Reviewing a nanobody against bacterial thioredoxin

The target is a bacterial thiol reductase thioredoxin, possibly one domain of a longer protein. The nanobody's site takes in a strand, nearby loops and one face of a helix.

Target sequence: MFQDFDPHRPEPARESVDAMKGPAVLEFGANWCPICQGAQPLIKAALDKHPEIEHIKVEDGKGKPLGRSYKVKLWPTLIFLKDGQEVARLVRPDNGGAIAKALAEL

Starting nanobody: QVQLQESGGGLVAAGGSLRLSCAASGNTSSINVMGWYRQAPGKERELVASIIDEIETHYADSVKGRFTISRDNAKNTVYLAMASLKPEDTAVYYCAAGSGILFVRDNRRTYEADYWGQGTQVTVSS

Folding the sequences together gives this model.
């Protein structure tokens, strides 16, 4: 299910992410971020075509270690994971074609 | 179709500076990442620096602290300010641009470049 970033949900530990199996996408951002807001329709449209891919929305910010462990600098950033290992990323995606292309790597 | 035009290469003494420019023209709406690769004789082409949206930069370890990438989105132009140049920086420098997907292959990040410039020679003499 696609949903907004939840500022009250603890982010997963990096070790837990590394241990995941199957295809997943981490999305780093925040609800107040205008670029994140603009990207939401593109991200939703792309991931709705792939219900088998786990979509994890992670609120990022000062003092939050998961985004730092992935060296996330800009929002939104999508990290494409296969069995817990990053195979691609998109920084500030602005078209659905790029998202679909990255999803094909999973 | 996008065309990339480099300028600013040349011969410089070790310790010197150069500034490369690359102007993009054509249908640039599909460009998210711009950057610079270099290729020395007998070596594989390597990513030197990349920039997304004027802000997010990446540098090869060999150039960190000496090179600065910047981008003017209004002019579709990327710049590489090169300082403290060394003879090992001698190479053909290529401007490259693409959709912004950063792949991880062999523990290295690279982006898929859709467009390449013709290259500009940088030669650093001792």
């Amino acid at each position: 299910m696609f949903q907004d970033f939840d500022p009250h949900r603890p982010e997963p530990a990096r070790e837990s992410v590394d241990a995941m199996k199957g295809p997943a996408v981490l999305e780093f951002g925040a609800n107040w971020c205008p670029i994140c807001q603009g990207a939401q329709p593109l991200i939703k449209a792309a991931l709705d075509k792939h219900p088998e891919i786990e979509h994890i929305k992670v609120e990022d910010g000062k003092g939050k270690p998961l985004g730092r462990s992935y060296k996330v600098k800009l929002w939104p950033t999508l990290i494409f994971l296969k069995d817990g290992q990053e195979v691609a990323r998109l920084v500030r995606p602005d078209n659905g074609g790029a998202i679909a292309k990255a999803l094909a790597e999973l | 179709q996008v065309q990339l035009q480099e300028s600013g290469g040349g011969l410089v003494a070790a310790g010197g500076s150069l500034r490369l420019s690359c102007a993009a023209s054509g249908n640039t709406s599909s460009i998210n990442v711009m950057g610079w690769y270099r290729q020395a004789p007998g070596k594989e082409r390597e990513l030197v620096a990349s920039i997304i949206d004027e802000i997010e930069t990446h540098y090869a370890d060999s150039v960190k602290g000496r090179f600065t990438i910047s981008r003017d989105n209004a002019k579709n132009t990327v710049y590489l300010a090169m300082a403290s140049l060394k003879p090992e920086d001698t190479a053909v420098y290529y401007c490259a641009a693409g959709s912004g997907i950063l792949f991880v292959r062999d523990n290295r990040r690279t982006y898929e470049a859709d467009y390449w410039g013709q290259g500009t020679q940088v030669t650093v003499s001792s």

The target's strand runs from Glu86 to Val91, the loops supply Lys73, Leu74, Arg92, Asp94 and Asn95, and the helix presents Ala98, Lys101, Ala102 and Glu105. Numbering is sequential along each chain and follows no antibody scheme. All structures and binding outcomes here are computed predictions, not measurements. Each mutant is compared with the baseline, the best design so far.

The first mutant has lysine in place of Glu112, a CDR3 residue that forms a salt bridge with target Lys101. The change decreases predicted affinity and is dropped. The model cannot place this mutant reliably, perhaps because two positive charges now face each other.

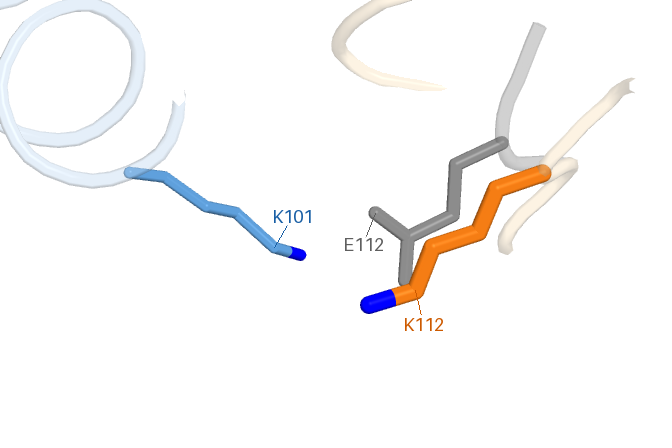
Lysine (orange) in place of Glu112 (gray), laid onto the earlier pose, with target Lys101 (blue). Here and below, any dashes link polar atoms that lie close in one sampled model; a bond that most other predictions lack is treated as absent in the text.

Next is leucine in place of Arg109, which pairs with target Glu86 from CDR3 but lies near the like charge of target Arg89. In this model, the binder appears no better or worse, so arginine stays. Leucine makes no lasting contact, and the lost attraction may offset the relieved repulsion.

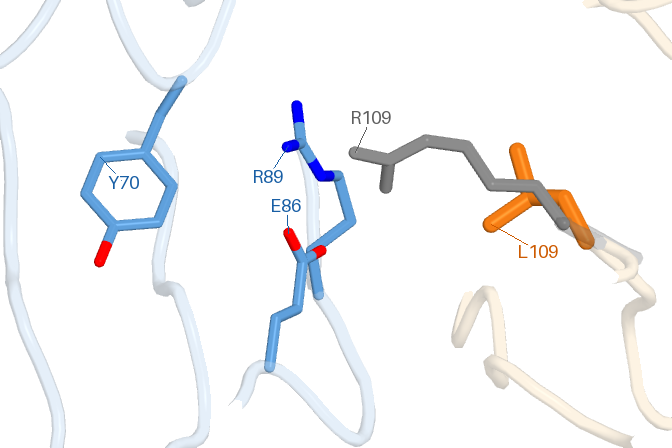
Leucine in place of Arg109, with target Tyr70, Glu86 and Arg89.

Tryptophan in place of Arg109 removes the same attraction and repulsion. On this prediction, binding would be stronger, and the mutant becomes the baseline. The ring rests against target Glu86 and Arg89, and binder Glu56 gains a salt bridge to that arginine. A broad, uncharged ring probably offers packing that leucine cannot.

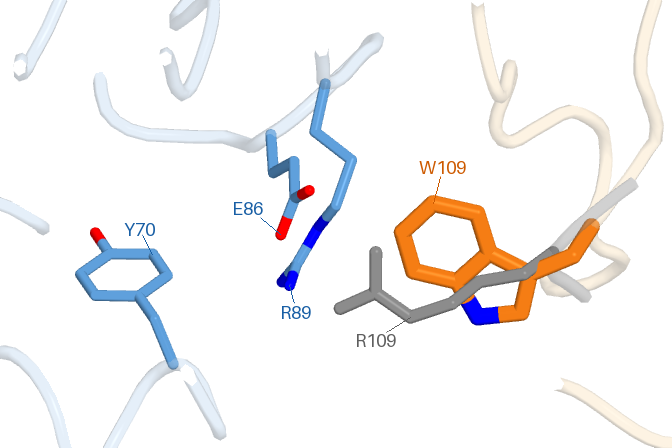
Tryptophan in place of Arg109, with target Tyr70, Glu86 and Arg89.

In CDR3, leucines then go in place of Ile101, which touches target Leu90, Ala98 and Lys101, and Val104, whose backbone bonds to that of target Val87. This mutant is expected to bind more tightly, and both mutations are kept. Binder Leu101 trades target Ala98 for Ala102, while binder Leu104 retains the backbone bond. The fit against the helix may improve, but neither mutation can be credited alone.

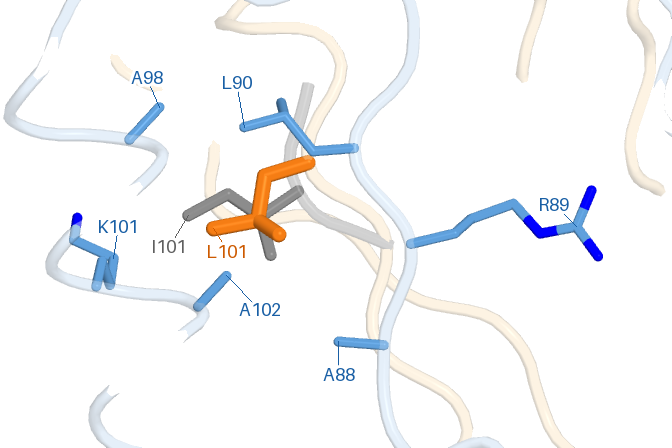
Leucine in place of Ile101, with target residues including Leu90, Ala98, Lys101 and Ala102.

Another mutant has valine in place of Ile55, which meets target Lys73 and Leu74 from CDR2, and aspartate in place of Glu112, the partner of target Lys101. Together they increase predicted affinity and join the baseline. Valine touches only target Leu74, and aspartate preserves the salt bridge. Shorter side chains may cost less to hold still, though the contacts do not explain the gain.

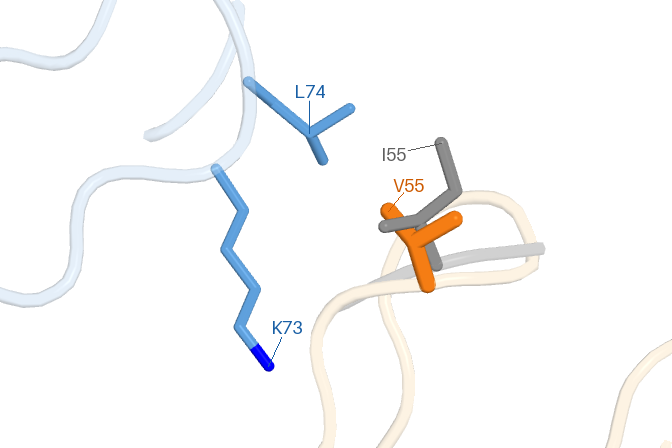
Valine in place of Ile55, with target Lys73 and Leu74.

Valine in place of Ile52 trims a CDR2 side chain lying against target Leu74 and Val91. The modelled binder is worse, so isoleucine stays. Valine reaches both partners, but binder Asp53 loses touch with target Leu74. Isoleucine's extra carbon may help fill this hydrophobic patch.

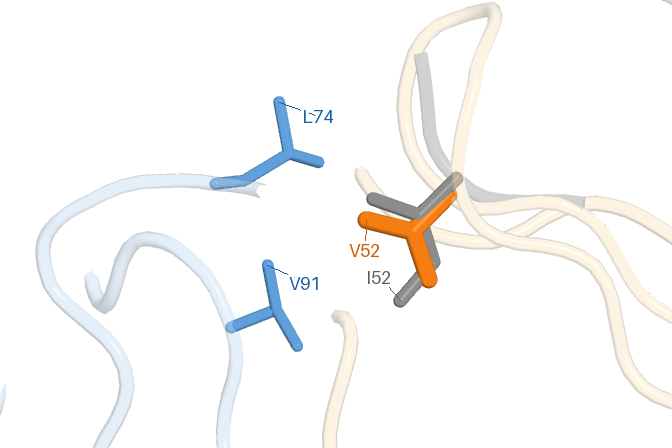
Valine in place of Ile52, with target Leu74 and Val91.

Glycines next go in place of Asp53, which touches target Leu74 and forms a salt bridge with target Arg92, and Asn107, a CDR3 residue with no regular partner on the target. On this prediction, binding would be far weaker, and both are dropped. Neither glycine holds a contact. The lost salt bridge is a likely cause, and added loop flexibility may contribute.

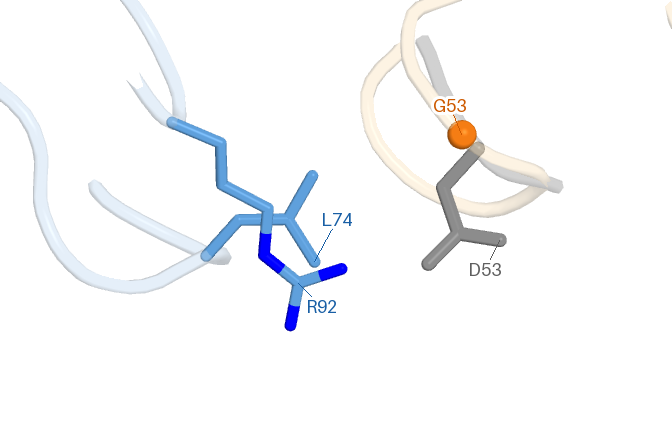
Glycine in place of Asp53, with target Leu74 and Arg92.

Valine in place of Ile52 returns alongside asparagine in place of Asp106, a CDR3 residue with no stable target contact. This mutant is expected to bind much less tightly, and neither mutation is kept. Valine retains the same partners and asparagine finds none. The loss exceeds that from valine alone, suggesting that Asp106 matters for reasons the contacts do not reveal.

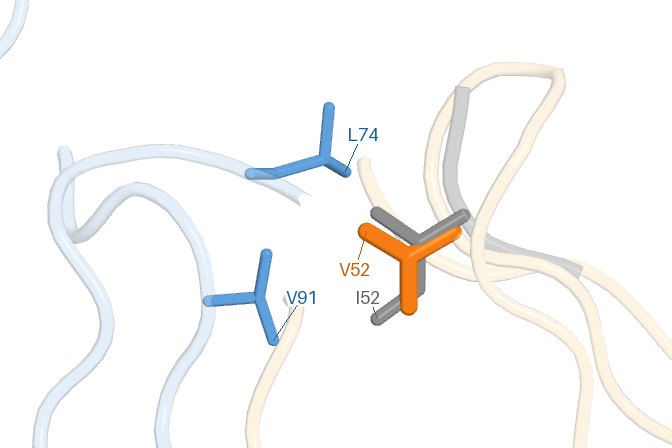
Valine in place of Ile52, with target Leu74 and Val91.

The next mutant has lysine in place of Leu102, whose backbone bonds to that of target Arg89, and tyrosine in place of Phe103, which leans on target Glu105. The pair sharply decreases predicted affinity and is discarded. No dependable complex emerges. A positive charge near target Arg89 may be unwelcome, but this mutant cannot separate the two effects.

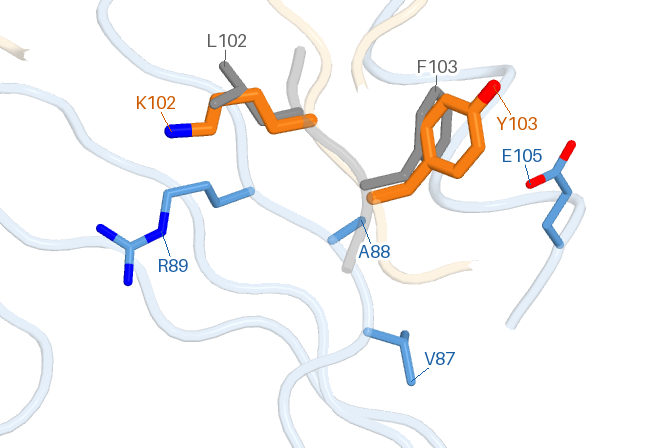
Lysine in place of Leu102 and tyrosine in place of Phe103, with target Val87, Ala88, Arg89 and Glu105.

Alanine in place of Ile52, beside target Leu74 and Val91, comes with methionine in place of Gly100, which makes a backbone hydrogen bond to target Val91. In this model, the binder appears far worse, and the baseline stands. Its position on the target is uncertain. Alanine may underfill the hydrophobic patch, methionine may crowd the strand, or both.

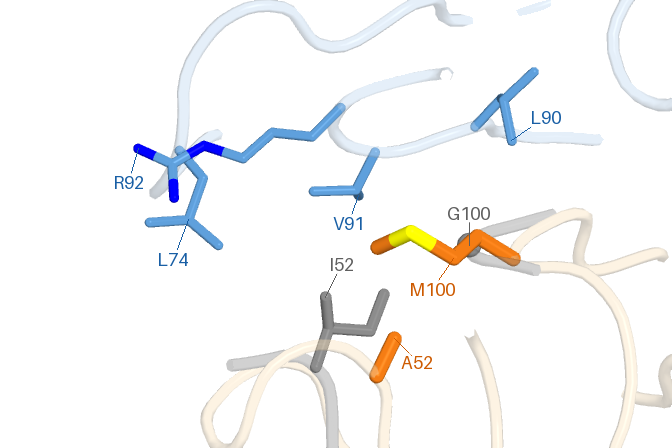
Alanine in place of Ile52 and methionine in place of Gly100, with target Leu74, Leu90, Val91 and Arg92.

Threonine in place of Ser99 alters a CDR3 residue that only grazes target Ala98. Predicted binding is about the same, so serine stays. Threonine brushes target Asn95 and Ala98, probably too lightly for its extra methyl group to matter.

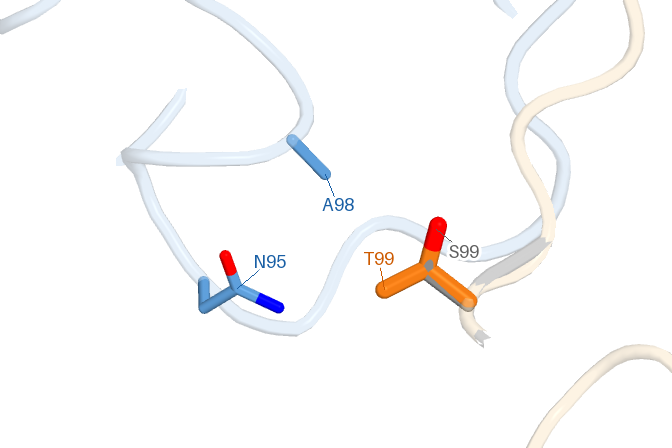
Threonine in place of Ser99, with target Asn95 and Ala98.

Glycine in place of Asp53, the partner of target Leu74 and Arg92, now appears alone. The mutant is expected to bind less tightly and is set aside. Both contacts disappear, which supports a role for the acidic side chain. The loss is smaller than with both glycines, so the mutation at binder Asn107 probably carries a cost too.

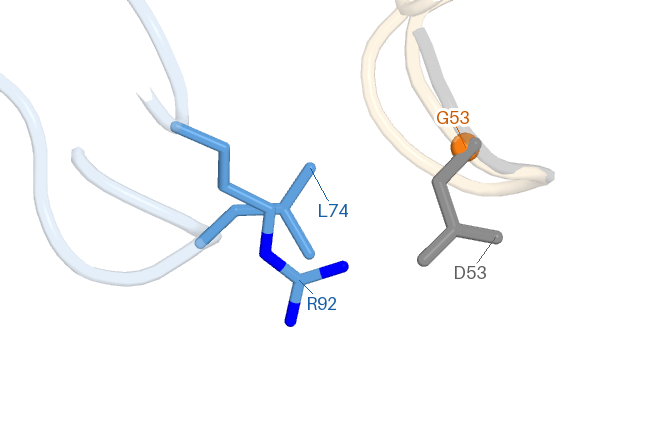
Glycine in place of Asp53, with target Leu74 and Arg92.

Proline in place of Phe103 replaces the ring lying against target Glu105. It greatly decreases predicted affinity and is dropped. The model finds no trustworthy binding arrangement. Proline restricts the backbone and may distort the stretch where binder Leu102 and Leu104 pair with the target's strand.

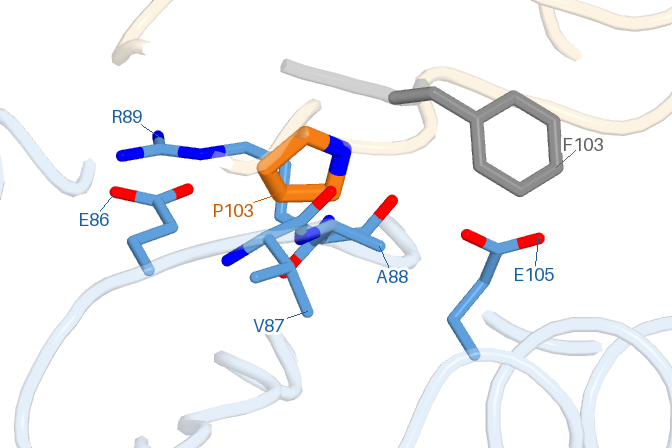
Proline in place of Phe103, laid onto the earlier pose, with target Glu86, Val87, Ala88, Arg89 and Glu105.

Tyrosine in place of Phe103 is then combined with lysine in place of Arg105. Both original residues meet target Glu105, the arginine through a salt bridge. In this model, the binder appears worse, and neither mutation is kept. Tyrosine rests on target Ala88 instead, lysine has no lasting partner, and binder Gly100 loses its backbone bond. Letting go of target Glu105 may explain the result, though either mutation could be responsible.

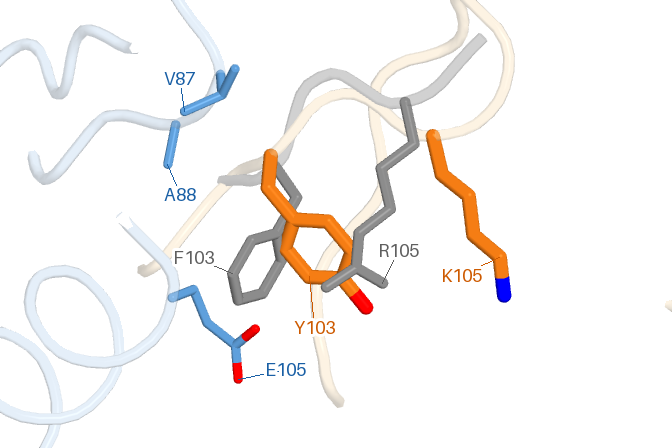
Tyrosine in place of Phe103 and lysine in place of Arg105, with target Val87, Ala88 and Glu105.

Threonine in place of Asp112 changes the residue paired with target Lys101. On this prediction, binding would be much weaker, so aspartate stays. Threonine scarcely reaches the lysine and cannot form a salt bridge. Together with the earlier lysine mutant, this suggests that the position needs a negative charge.

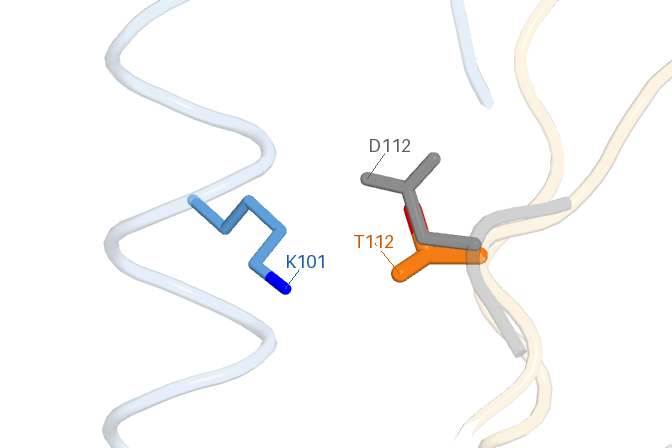
Threonine in place of Asp112, with target Lys101.

Next come methionine in place of Leu101, which sits against target Leu90, Lys101 and Ala102, and isoleucine in place of Leu102, the backbone partner of target Arg89. The mutant is expected to bind far less tightly and is discarded. It cannot be placed with confidence, so contacts offer no explanation. Both new residues are hydrophobic, which hints that shape matters at one or both positions.

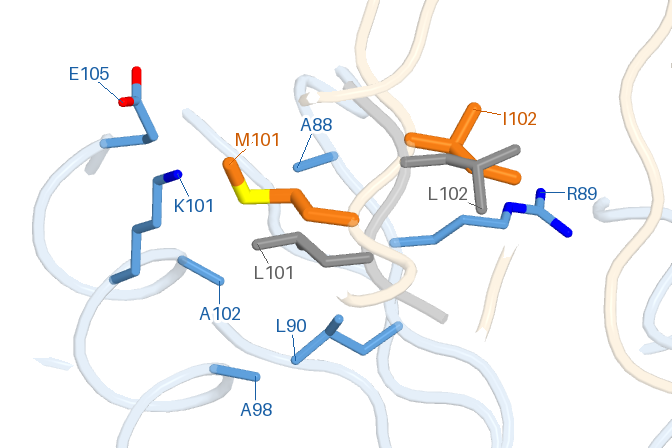
Methionine in place of Leu101 and isoleucine in place of Leu102, with target residues including Arg89, Leu90, Lys101 and Ala102.

Tyrosine in place of Trp109 exchanges the ring resting on target Arg89. The change decreases predicted affinity, and tryptophan stays. Tyrosine touches and hydrogen-bonds to both target Glu86 and Arg89, so its contacts do not account for the loss. The larger ring may be worth more than polar bonds that compete with water.

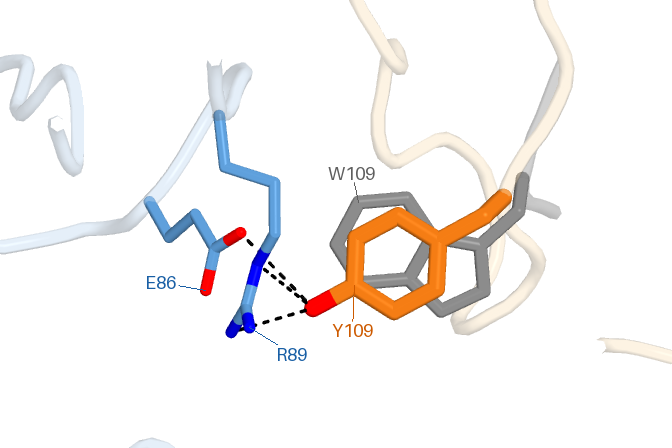
Tyrosine in place of Trp109, with target Glu86 and Arg89.

Phenylalanine in place of Tyr111 removes a hydroxyl from a CDR3 residue with no persistent target contact. In this model, the binder appears better, and the mutant becomes the baseline. Phenylalanine makes no lasting contact either, but binder Asn32 in CDR1 regains a hydrogen bond to target Asp94. The effect may be indirect, through how the loops settle.

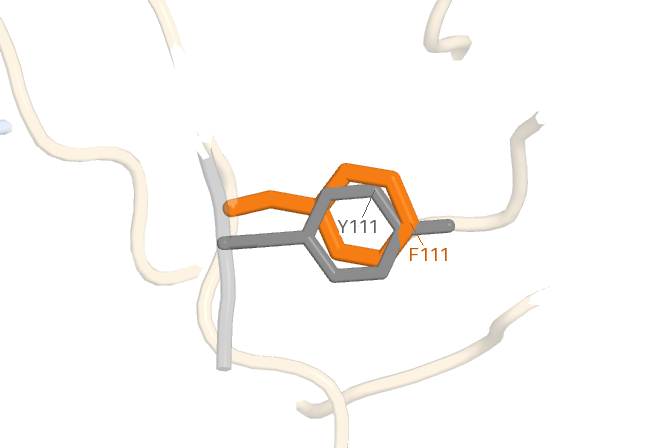
Phenylalanine in place of Tyr111, with no target residue near enough to be drawn.

This last baseline is the best design overall, and its predicted binding is far better than that of the starting nanobody. It carries Val55, Leu101, Leu104, Trp109, Phe111 and Asp112, and its interface is modelled with confidence.

Final nanobody: QVQLQESGGGLVAAGGSLRLSCAASGNTSSINVMGWYRQAPGKERELVASIIDEVETHYADSVKGRFTISRDNAKNTVYLAMASLKPEDTAVYYCAAGSGLLFLRDNRWTFDADYWGQGTQVTVSS

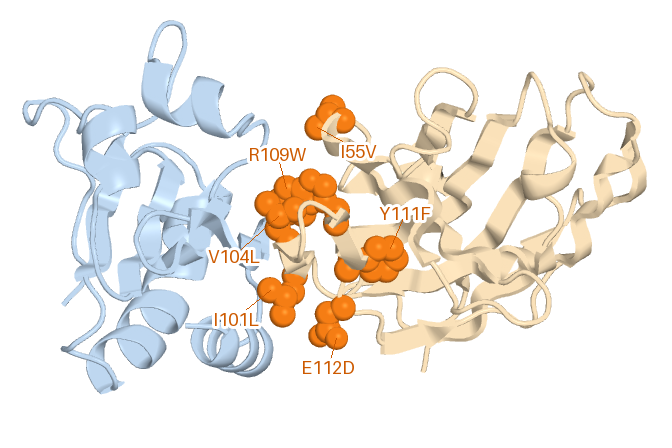
The final complex, with the target in pale blue, the binder in pale orange and the side chains that differ from the start as orange spheres.

The predictions favor a CDR3 that pairs with the target's strand, with binder Gly100, Leu102 and Leu104 making backbone hydrogen bonds to target Val91, Arg89 and Val87. Around it they favor matched charges: an acid at binder position 112 for target Lys101, and aspartate at 53 for target Arg92. Binder Glu56 and Arg105 add salt bridges to target Arg89 and Glu105, though neither is tested alone. For packing, the preferred binder has isoleucine at 52 against target Leu74 and Val91, leucine at 101 and phenylalanine at 103 against the helix, and tryptophan at 109 over target Arg89. Phenylalanine is favored over tyrosine at 111, without steady contact of its own.

The predictions argue against removing or reversing the charge at binder position 112, losing the aspartate at 53, shortening Ile52, replacing Trp109 with tyrosine, or putting proline in the pairing stretch. Even conservative mutations from positions 100 to 105 call for caution, as do changes at binder Asp106 and Asn107, which may matter without holding on to the target.